# Fitting a nanobody to Tudor domain-containing protein 7

How does a binder grip a surface where greasy side chains lie among charges and exposed backbone? This largely helical site on Tudor domain-containing protein 7 poses that problem to a 118-residue nanobody. Every structure and outcome here is a model's prediction, not an experimental finding.

Target: ENLYFQGMLEGDLVSKMLRAVLQSHKNGVALPRLQGEYRSLTGDWIPFKQLGFPTLEAYLRSVPAVVRIETSRSGEITCYAMACTETAR

Starting binder: QVQLVQSGGGLVQAGGSLRLSCAASVRDFIILSMGWYRQAPGKQRELVADIFLRGSTKYADSGKGRFTISRDNAKNTVYLQMNRLKPEDTAVYYCHAKLLGDFVFTAWGQGTQVTVSS

Predicted starting complex, target first:
């Protein structure tokens, strides 16, 4: 069953807000800080369980068009906005 | 495009109340949050209160317990009820909105003076 908000599916809205969070942090957002940054912008947590994912990381890996994940040599995960084809050029 | 029109404000004695309003005229954008900042002479602009898309609120410590932010979604209008005003609340109050189009940007209202006399 799909949930609509302002004429938009819940998952699409979350994806737009996630993109907005990441775009406002050009140096990336460490995975442990991502929920805090998302809440700071939107007032809510990323609802990954409602979207059908057991973990935040699983959700993020399901939306590679929105988020690019990088792992440092020390194993730290950082999230970046994924540029669309038009903006990447 | 986006316009924030403020109303309310003015001169009030300490202990009094004021209600500020800010109406957003917005097309083709998602309003992520709306709220109020204030700036007193010689000070930096500081957050007063925010209300977010799904209704959660955030208040600065300086007005917590005395100020209440609320929203009428049908009119894209936010209100700031300010009670038990103190001379320290004297400032220009700016409505703001965070908007999502292709990217996030902030729109500001014109500002309104609030003066609290002792």
């Amino acid at each position: 069953e799909n949930l609509y908000f302002q004429g938009m599916l819940e998952g699409d809205l979350v994806s737009k807000m996630l993109r907005a969070v990441l775009q406002s942090h050009k140096n990336g957002v460490a995975l442990p800080r991502l929920q805090g940054e998302y809440r700071s912008l939107t007032g809510d947590w990323i609802p990954f369980k409602q979207l059908g994912f057991p973990t935040l990381e699983a959700y993020l890996r399901s939306v590679p068009a929105v988020v690019r994940i990088e792992t440092s040599r020390s194993g730290e995960i950082t999230c970046y906005a994924m540029a669309c084809t038009e903006t990447a050029r | 495009q986006v316009q924030l029109v403020q109303s309310g404000g003015g001169l009030v004695q300490a202990g009094g109340s004021l209600r500020l309003s800010c109406a957003a005229s917005v097309r083709d954008f998602i309003i992520l949050s709306m709220g109020w900042y204030r700036q007193a002479p010689g000070k930096q602009r500081e957050l007063v209160a925010d209300i977010f898309l799904r209704g959660s609120t955030k208040y600065a410590d300086s007005g917590k317990g005395r100020f209440t932010i609320s929203r009428d979604n049908a009119k894209n209008t936010v209100y700031l009820q300010m009670n038990r005003l103190k001379p320290e609340d004297t400032a220009v109050y700016y409505c703001h909105a965070k908007l999502l189009g292709d990217f996030v940007f902030t729109a500001w209202g014109q500002g309104t003076q609030v003066t609290v006399s002792s």

Numbering is sequential along each chain, not by an antibody scheme. Each mutant is made from the incumbent, the best binder so far.

## Mutant 1

How does affinity compare after L53->M/R54->L/K98->N/F103->G? In CDR2, L53 meets target F5 and R54 forms salt bridges with target E10 and D44; in CDR3, K98 and F103 graze the target.

Predicted affinity is lower, and the start stays. No reliable pose emerges, but losing the salt bridges may contribute.

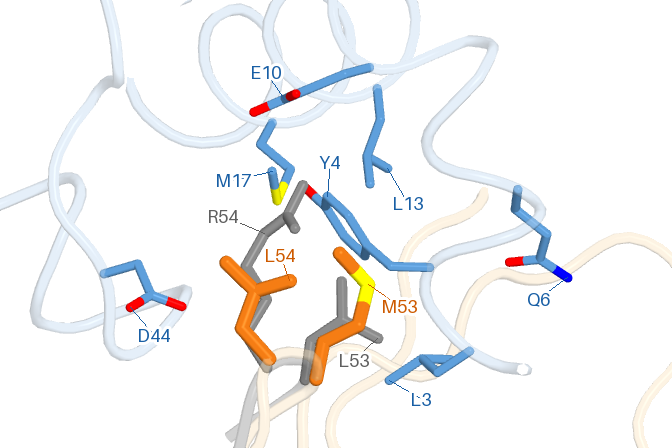
L53->M/R54->L, old side chains gray and new orange, with target E10, L13 and D44 in blue. Each close-up shows one of several predicted models, with close polar atoms joined by dashes; the discussion ignores those that don't recur across predictions.

## Mutant 2

How does L32->I/F52->Y/L53->I/R54->F look for binding? CDR1's L32 touches target M17 and L41, F52 covers target L41 to G43, and L53 and R54 have the contacts just described.

Very promising: predicted binding improves greatly, making this the incumbent. In a shifted pose, F54 lies against target L13, M17, T42 and D44, I53 adds target L13, and I30 gains target K16 and M17. Burying nonpolar surface plausibly outweighs the lost salt bridges, though no mutation earns sole credit.

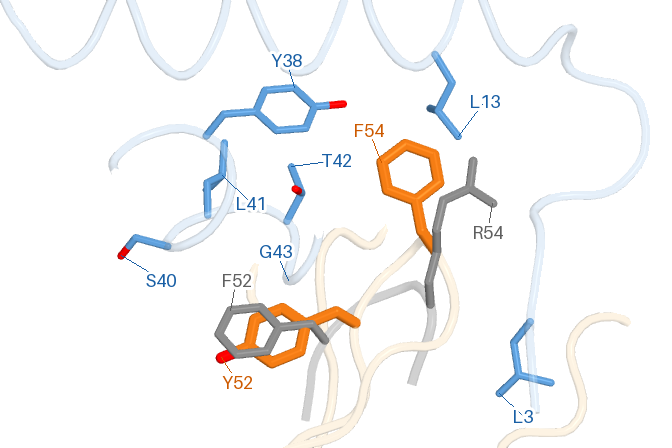
R54->F/F52->Y with target L13, L41, T42 and G43.

## Mutant 3

Is G55->S/L100->I bad news? G55 has no lasting contact; CDR3's L100 rests on target K16 and A20.

Yes, predicted binding is far worse. I100 trades target K16 for M17, which binder I30 and I32 both lose, suggesting crowding.

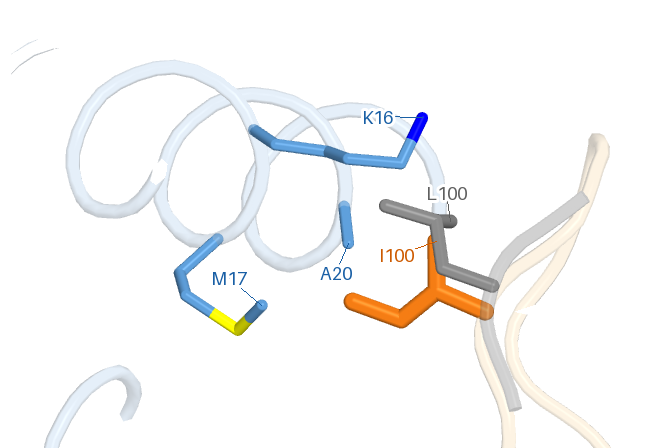
L100->I with target K16, M17 and A20.

## Mutant 4

Which way does binding move with I32->L/Y52->F/I53->M/F54->L? Together, the old residues cover the target's patch around L13, M17 and L41.

Sharply downward, in the prediction, with no dependable pose. All the replacements are hydrophobic, so shape probably matters as well as greasiness.

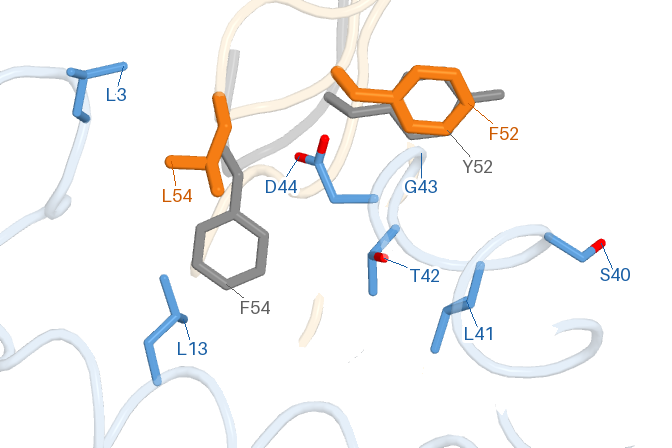
F54->L/Y52->F with target L13, L41 and T42.

## Mutant 5

Is Y52->D/F54->Y/G55->T/S56->A an upgrade? Both rings touch target T42, G55 is free, and S56 hydrogen-bonds to target G43's backbone.

No, a predicted downgrade. The pose shifts, Y54 moves to target F5 and E10, and A56 lacks the hydrogen bond. D52 sits near target D44, probably repelling it, and new hydrogen bonds elsewhere do not compensate.

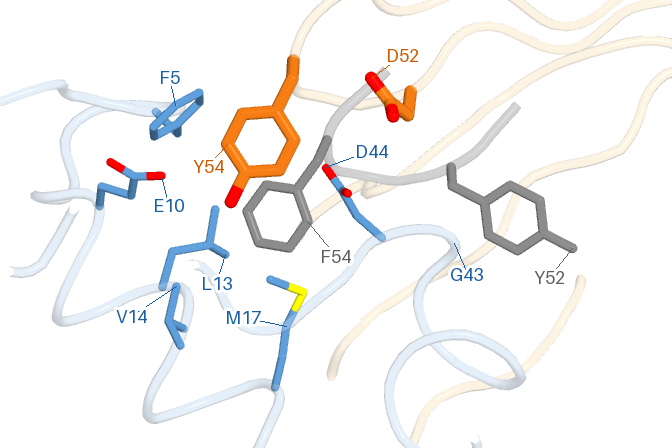
F54->Y/Y52->D with target F5, E10 and D44.

## Mutant 6

What does F54->T/G55->K do to binding? F54 spans target L13, M17, T42 and D44; G55 has no steady partner.

It greatly weakens modelled binding. T54 hydrogen-bonds to target T42's backbone but leaves L13 and M17, apparently a poor exchange, though K55 may also cost something.

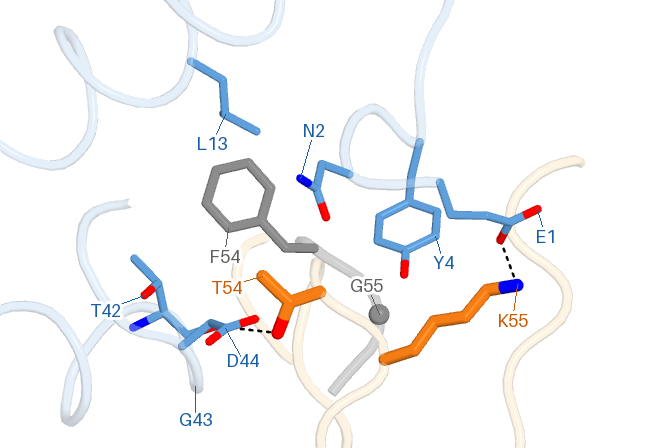
F54->T/G55->K with target L13, T42 and D44.

## Mutant 7

How would affinity compare with I32->Y/I53->H? I32 contacts target M17 and L41, and I53 target F5 and L13.

Expected affinity is far lower, and the pose is uncertain. Larger, more polar rings may fit these greasy spots badly.

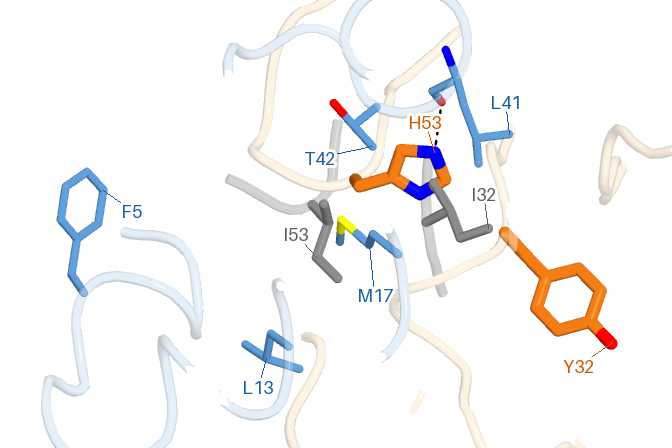
I53->H/I32->Y with target F5, L13, M17 and L41.

## Mutant 8

How does I31->L/Y52->F/F54->L/S56->Y look? CDR1's I31 brushes target F5, while the others hold the target's L41 to D44 stretch.

Poor: predicted binding deteriorates badly. No convincing pose appears, so a disrupted CDR2 grip is only a guess.

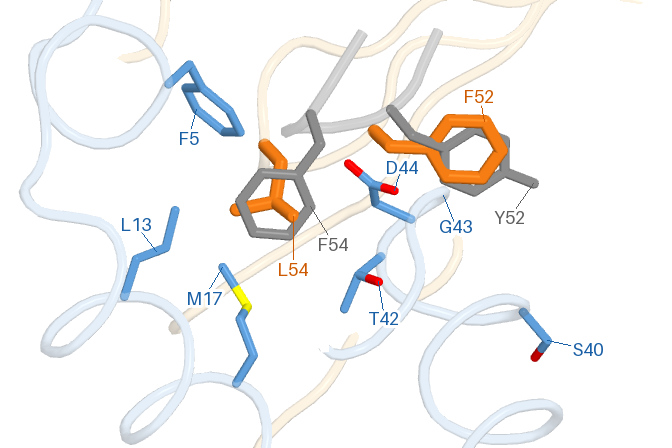
F54->L/Y52->F with target L13, M17 and T42.

## Mutant 9

Is I30->A/I51->S/S56->Y/L100->I bad news? I30 touches target M8, L13, K16 and M17, and I51 nothing steadily; S56 bonds to target G43, and L100 meets target K16 and A20.

Yes, very bad for computed binding. A30 reaches only target F5, Y56 leans on target R39 and G43 without the hydrogen bond, and I100 swaps target A20 for M17. Thinner packing at position 30 may contribute.

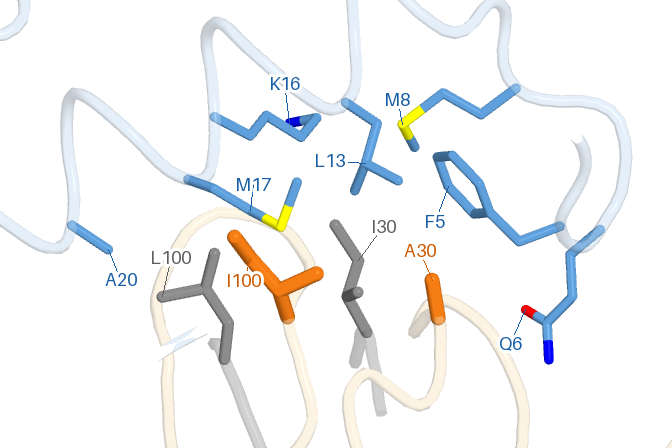
I30->A/L100->I with target F5, L13, K16 and M17.

## Mutant 10

Where does binding go with I31->D/Y52->L/G55->S/K98->S? Y52 covers target L41 to G43; the others make little or no contact.

Steeply downward, by prediction. The pose is unresolved, leaving no contacts to explain the loss.

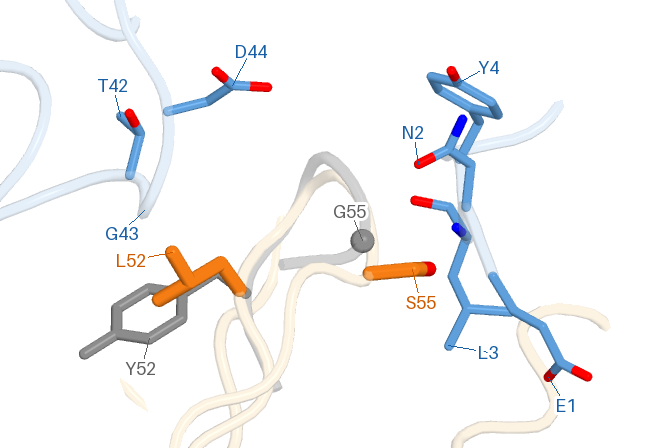
Y52->L/G55->S laid onto the incumbent's pose, with target T42, G43 and D44.

## Mutant 11

Is I32->L/I51->V an upgrade? I32 sits on target M17 and L41; I51 has no stable target contact.

No, a large predicted downgrade. L32 keeps both partners, but the pose shifts, I30 loses target M17 and F54 loses target T42. Even conservative mutations may misalign neighboring loops.

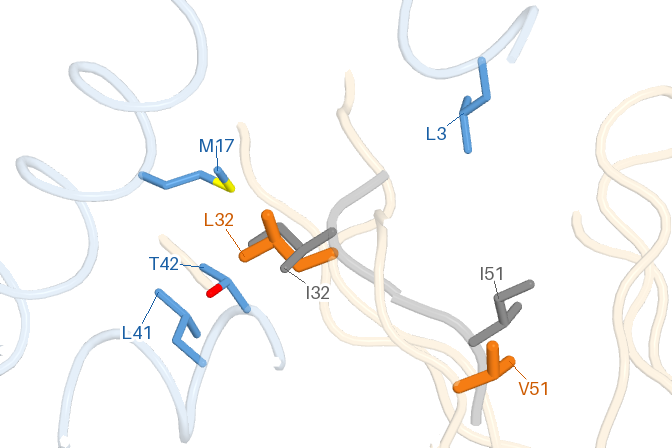
I32->L/I51->V with target M17, L41 and T42.

## Mutant 12

What does D28->T/D102->S do? CDR1's D28 lacks a steady partner, and CDR3's D102 skims target Q23.

It strengthens predicted binding and becomes the incumbent. Neither new residue adds contacts, but binder I31 gains a backbone hydrogen bond to target Q6, while I30 loses target M17. Shedding two negative charges may help, though the contacts do not establish that.

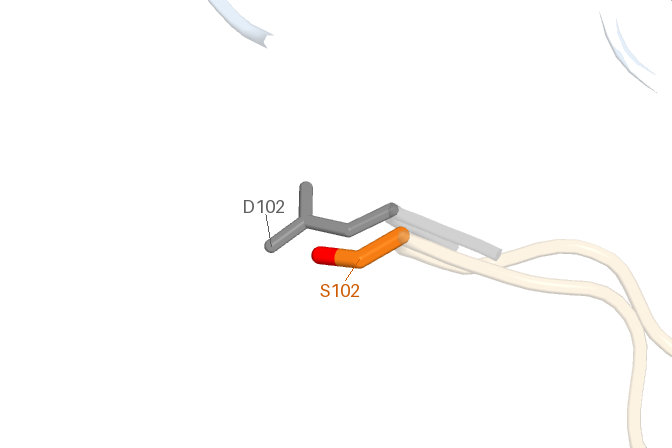
D102->S, with no target residue close enough to draw.

## Mutant 13

How does affinity compare after I31->R/T106->S? I31's backbone bonds to target Q6; CDR3's T106 makes no regular contact.

Computed affinity is far below the incumbent's. Without a trustworthy pose, the cause stays unclear.

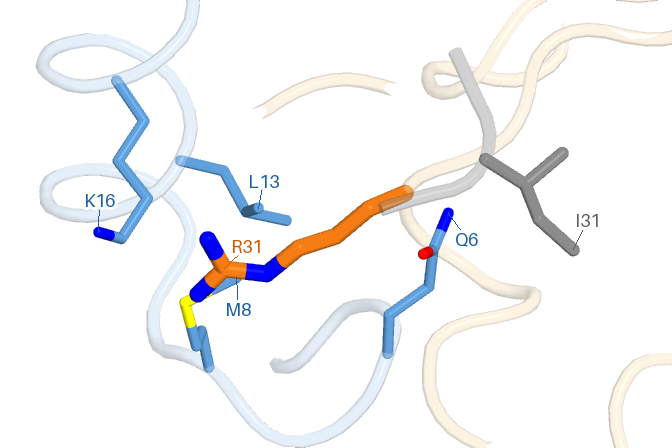
I31->R laid onto the incumbent's pose, with target Q6, M8 and K16.

## Mutant 14

How does I31->R/K98->L look? I31 has that bond to target Q6, and K98 grazes target S40 and L41.

Promising: predicted binding improves, and both mutations carry forward. R31 keeps the backbone bond and also packs against Q6, while L98 only brushes L41 and some packing elsewhere disappears. Since mutant 13 also carries R31, its value seems to depend on its company; removing K98 perhaps offsets the added charge.

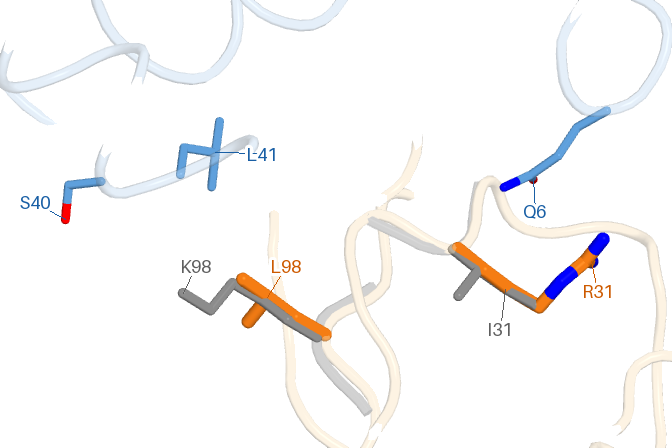
I31->R/K98->L with target Q6, S40 and L41.

## Mutant 15

Is F29->L/T106->S bad news? CDR1's F29 just reaches target Q6, and T106 has no steady partner.

Neither good nor bad, by prediction, so the incumbent stays. Binder I53 gains target Q6, but both new residues remain peripheral, which probably explains the tolerance.

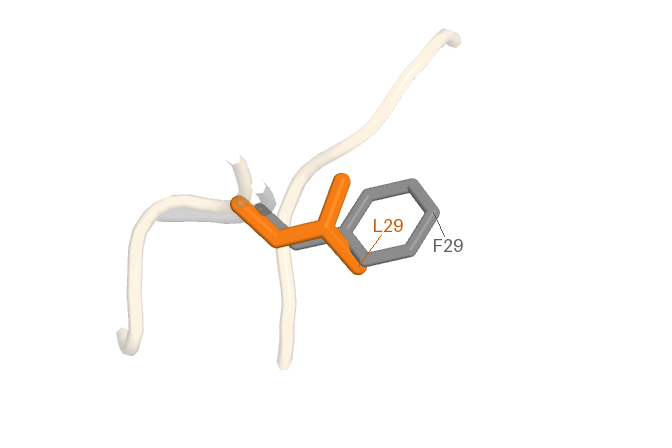
F29->L, with no target residue within drawing range.

## Mutant 16

Which way does binding move with R31->I/I32->L/Y52->F/I53->L? Between them, the old residues contact target Q6, L13, M17 and L41 to G43.

Far downward, the model predicts, with no settled pose. All four restore starting residues, suggesting that F54 needs suitable neighbors.

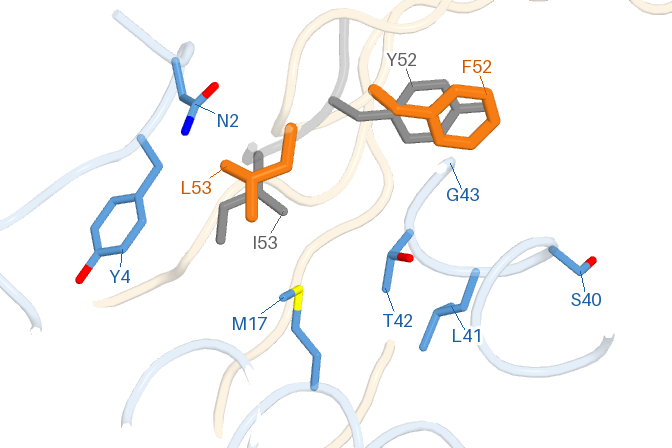
I53->L/Y52->F with target M17, L41, T42 and G43.

## Mutant 17

Is I30->L/Y52->V/F54->Y/S56->Y an upgrade? I30 rests on target L13 and K16; the others grip target T42 to D44, with F54 also on F5 and L13.

No, a severe predicted downgrade. No firm pose emerges, possibly because so many fitted side chains change together.

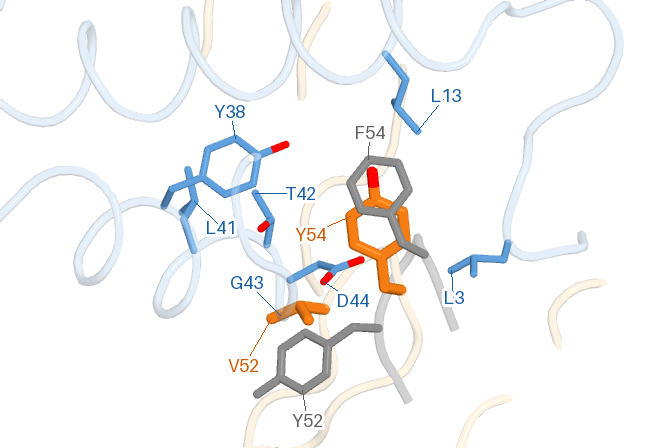
F54->Y/Y52->V with target L13, T42 and D44.

## Mutant 18

What does F29->L/F103->G do? F29 skims target Q6, and F103 has no lasting contact.

Nothing notable: modelled binding holds steady, and the incumbent remains. F54 gains target V14 and M17, and V104 regains target L41, yet neither new residue adds contact. Both lost rings seem dispensable.

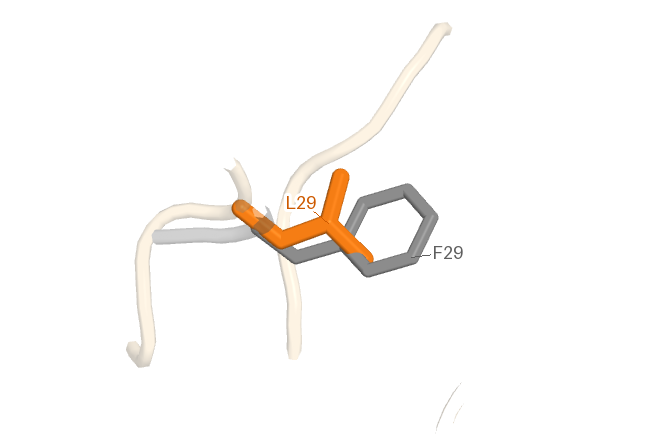
F29->L, with no target residue near enough to show.

## Mutant 19

How does affinity compare with F103->G/T106->S? Neither CDR3 residue touches the target consistently.

Predicted affinity is comparable, and neither mutation is kept. The replacements also stay off the interface, the likely reason.

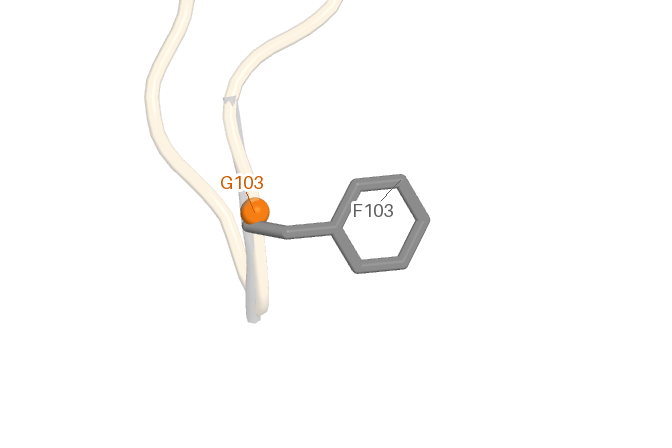
F103->G, with no target residue in range.

## What does this target want from a binder?

The overall best is mutant 14, predicted to bind far better than the start, with a confidently modelled interface. It carries D28->T/I31->R/L32->I/F52->Y/L53->I/R54->F/K98->L/D102->S.

Final binder: QVQLVQSGGGLVQAGGSLRLSCAASVRTFIRISMGWYRQAPGKQRELVADIYIFGSTKYADSGKGRFTISRDNAKNTVYLQMNRLKPEDTAVYYCHALLLGSFVFTAWGQGTQVTVSS

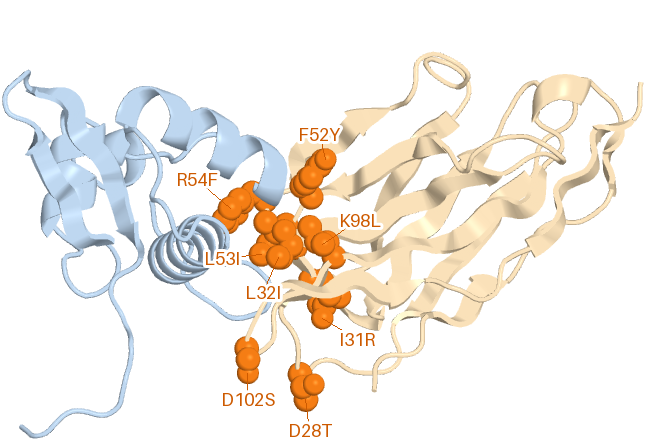
The final complex, target pale blue and binder pale orange, with side chains changed from the start as orange spheres.

The predictions favor a closely fitted hydrophobic face built from CDR1 and CDR2. Isoleucines at binder positions 30, 32 and 53 cover target L13, K16, M17 and L41. Aromatic Y52 lies on target T42 and G43, and F54 spans target F5, L13, T42 and D44. Hydrogen bonds complete the grip, from small, polar S56 to target G43 and D44, and from R31's backbone to target Q6. R31 is favored together with L98, as is the neutral pair T28 and S102.

Binder positions 29, 103 and 106 appear tolerant. The predictions disfavor combinations that replace the rings at 52 and 54, the isoleucines or G55, or that put a bulky residue at 56, although mutations made together leave individual blame uncertain.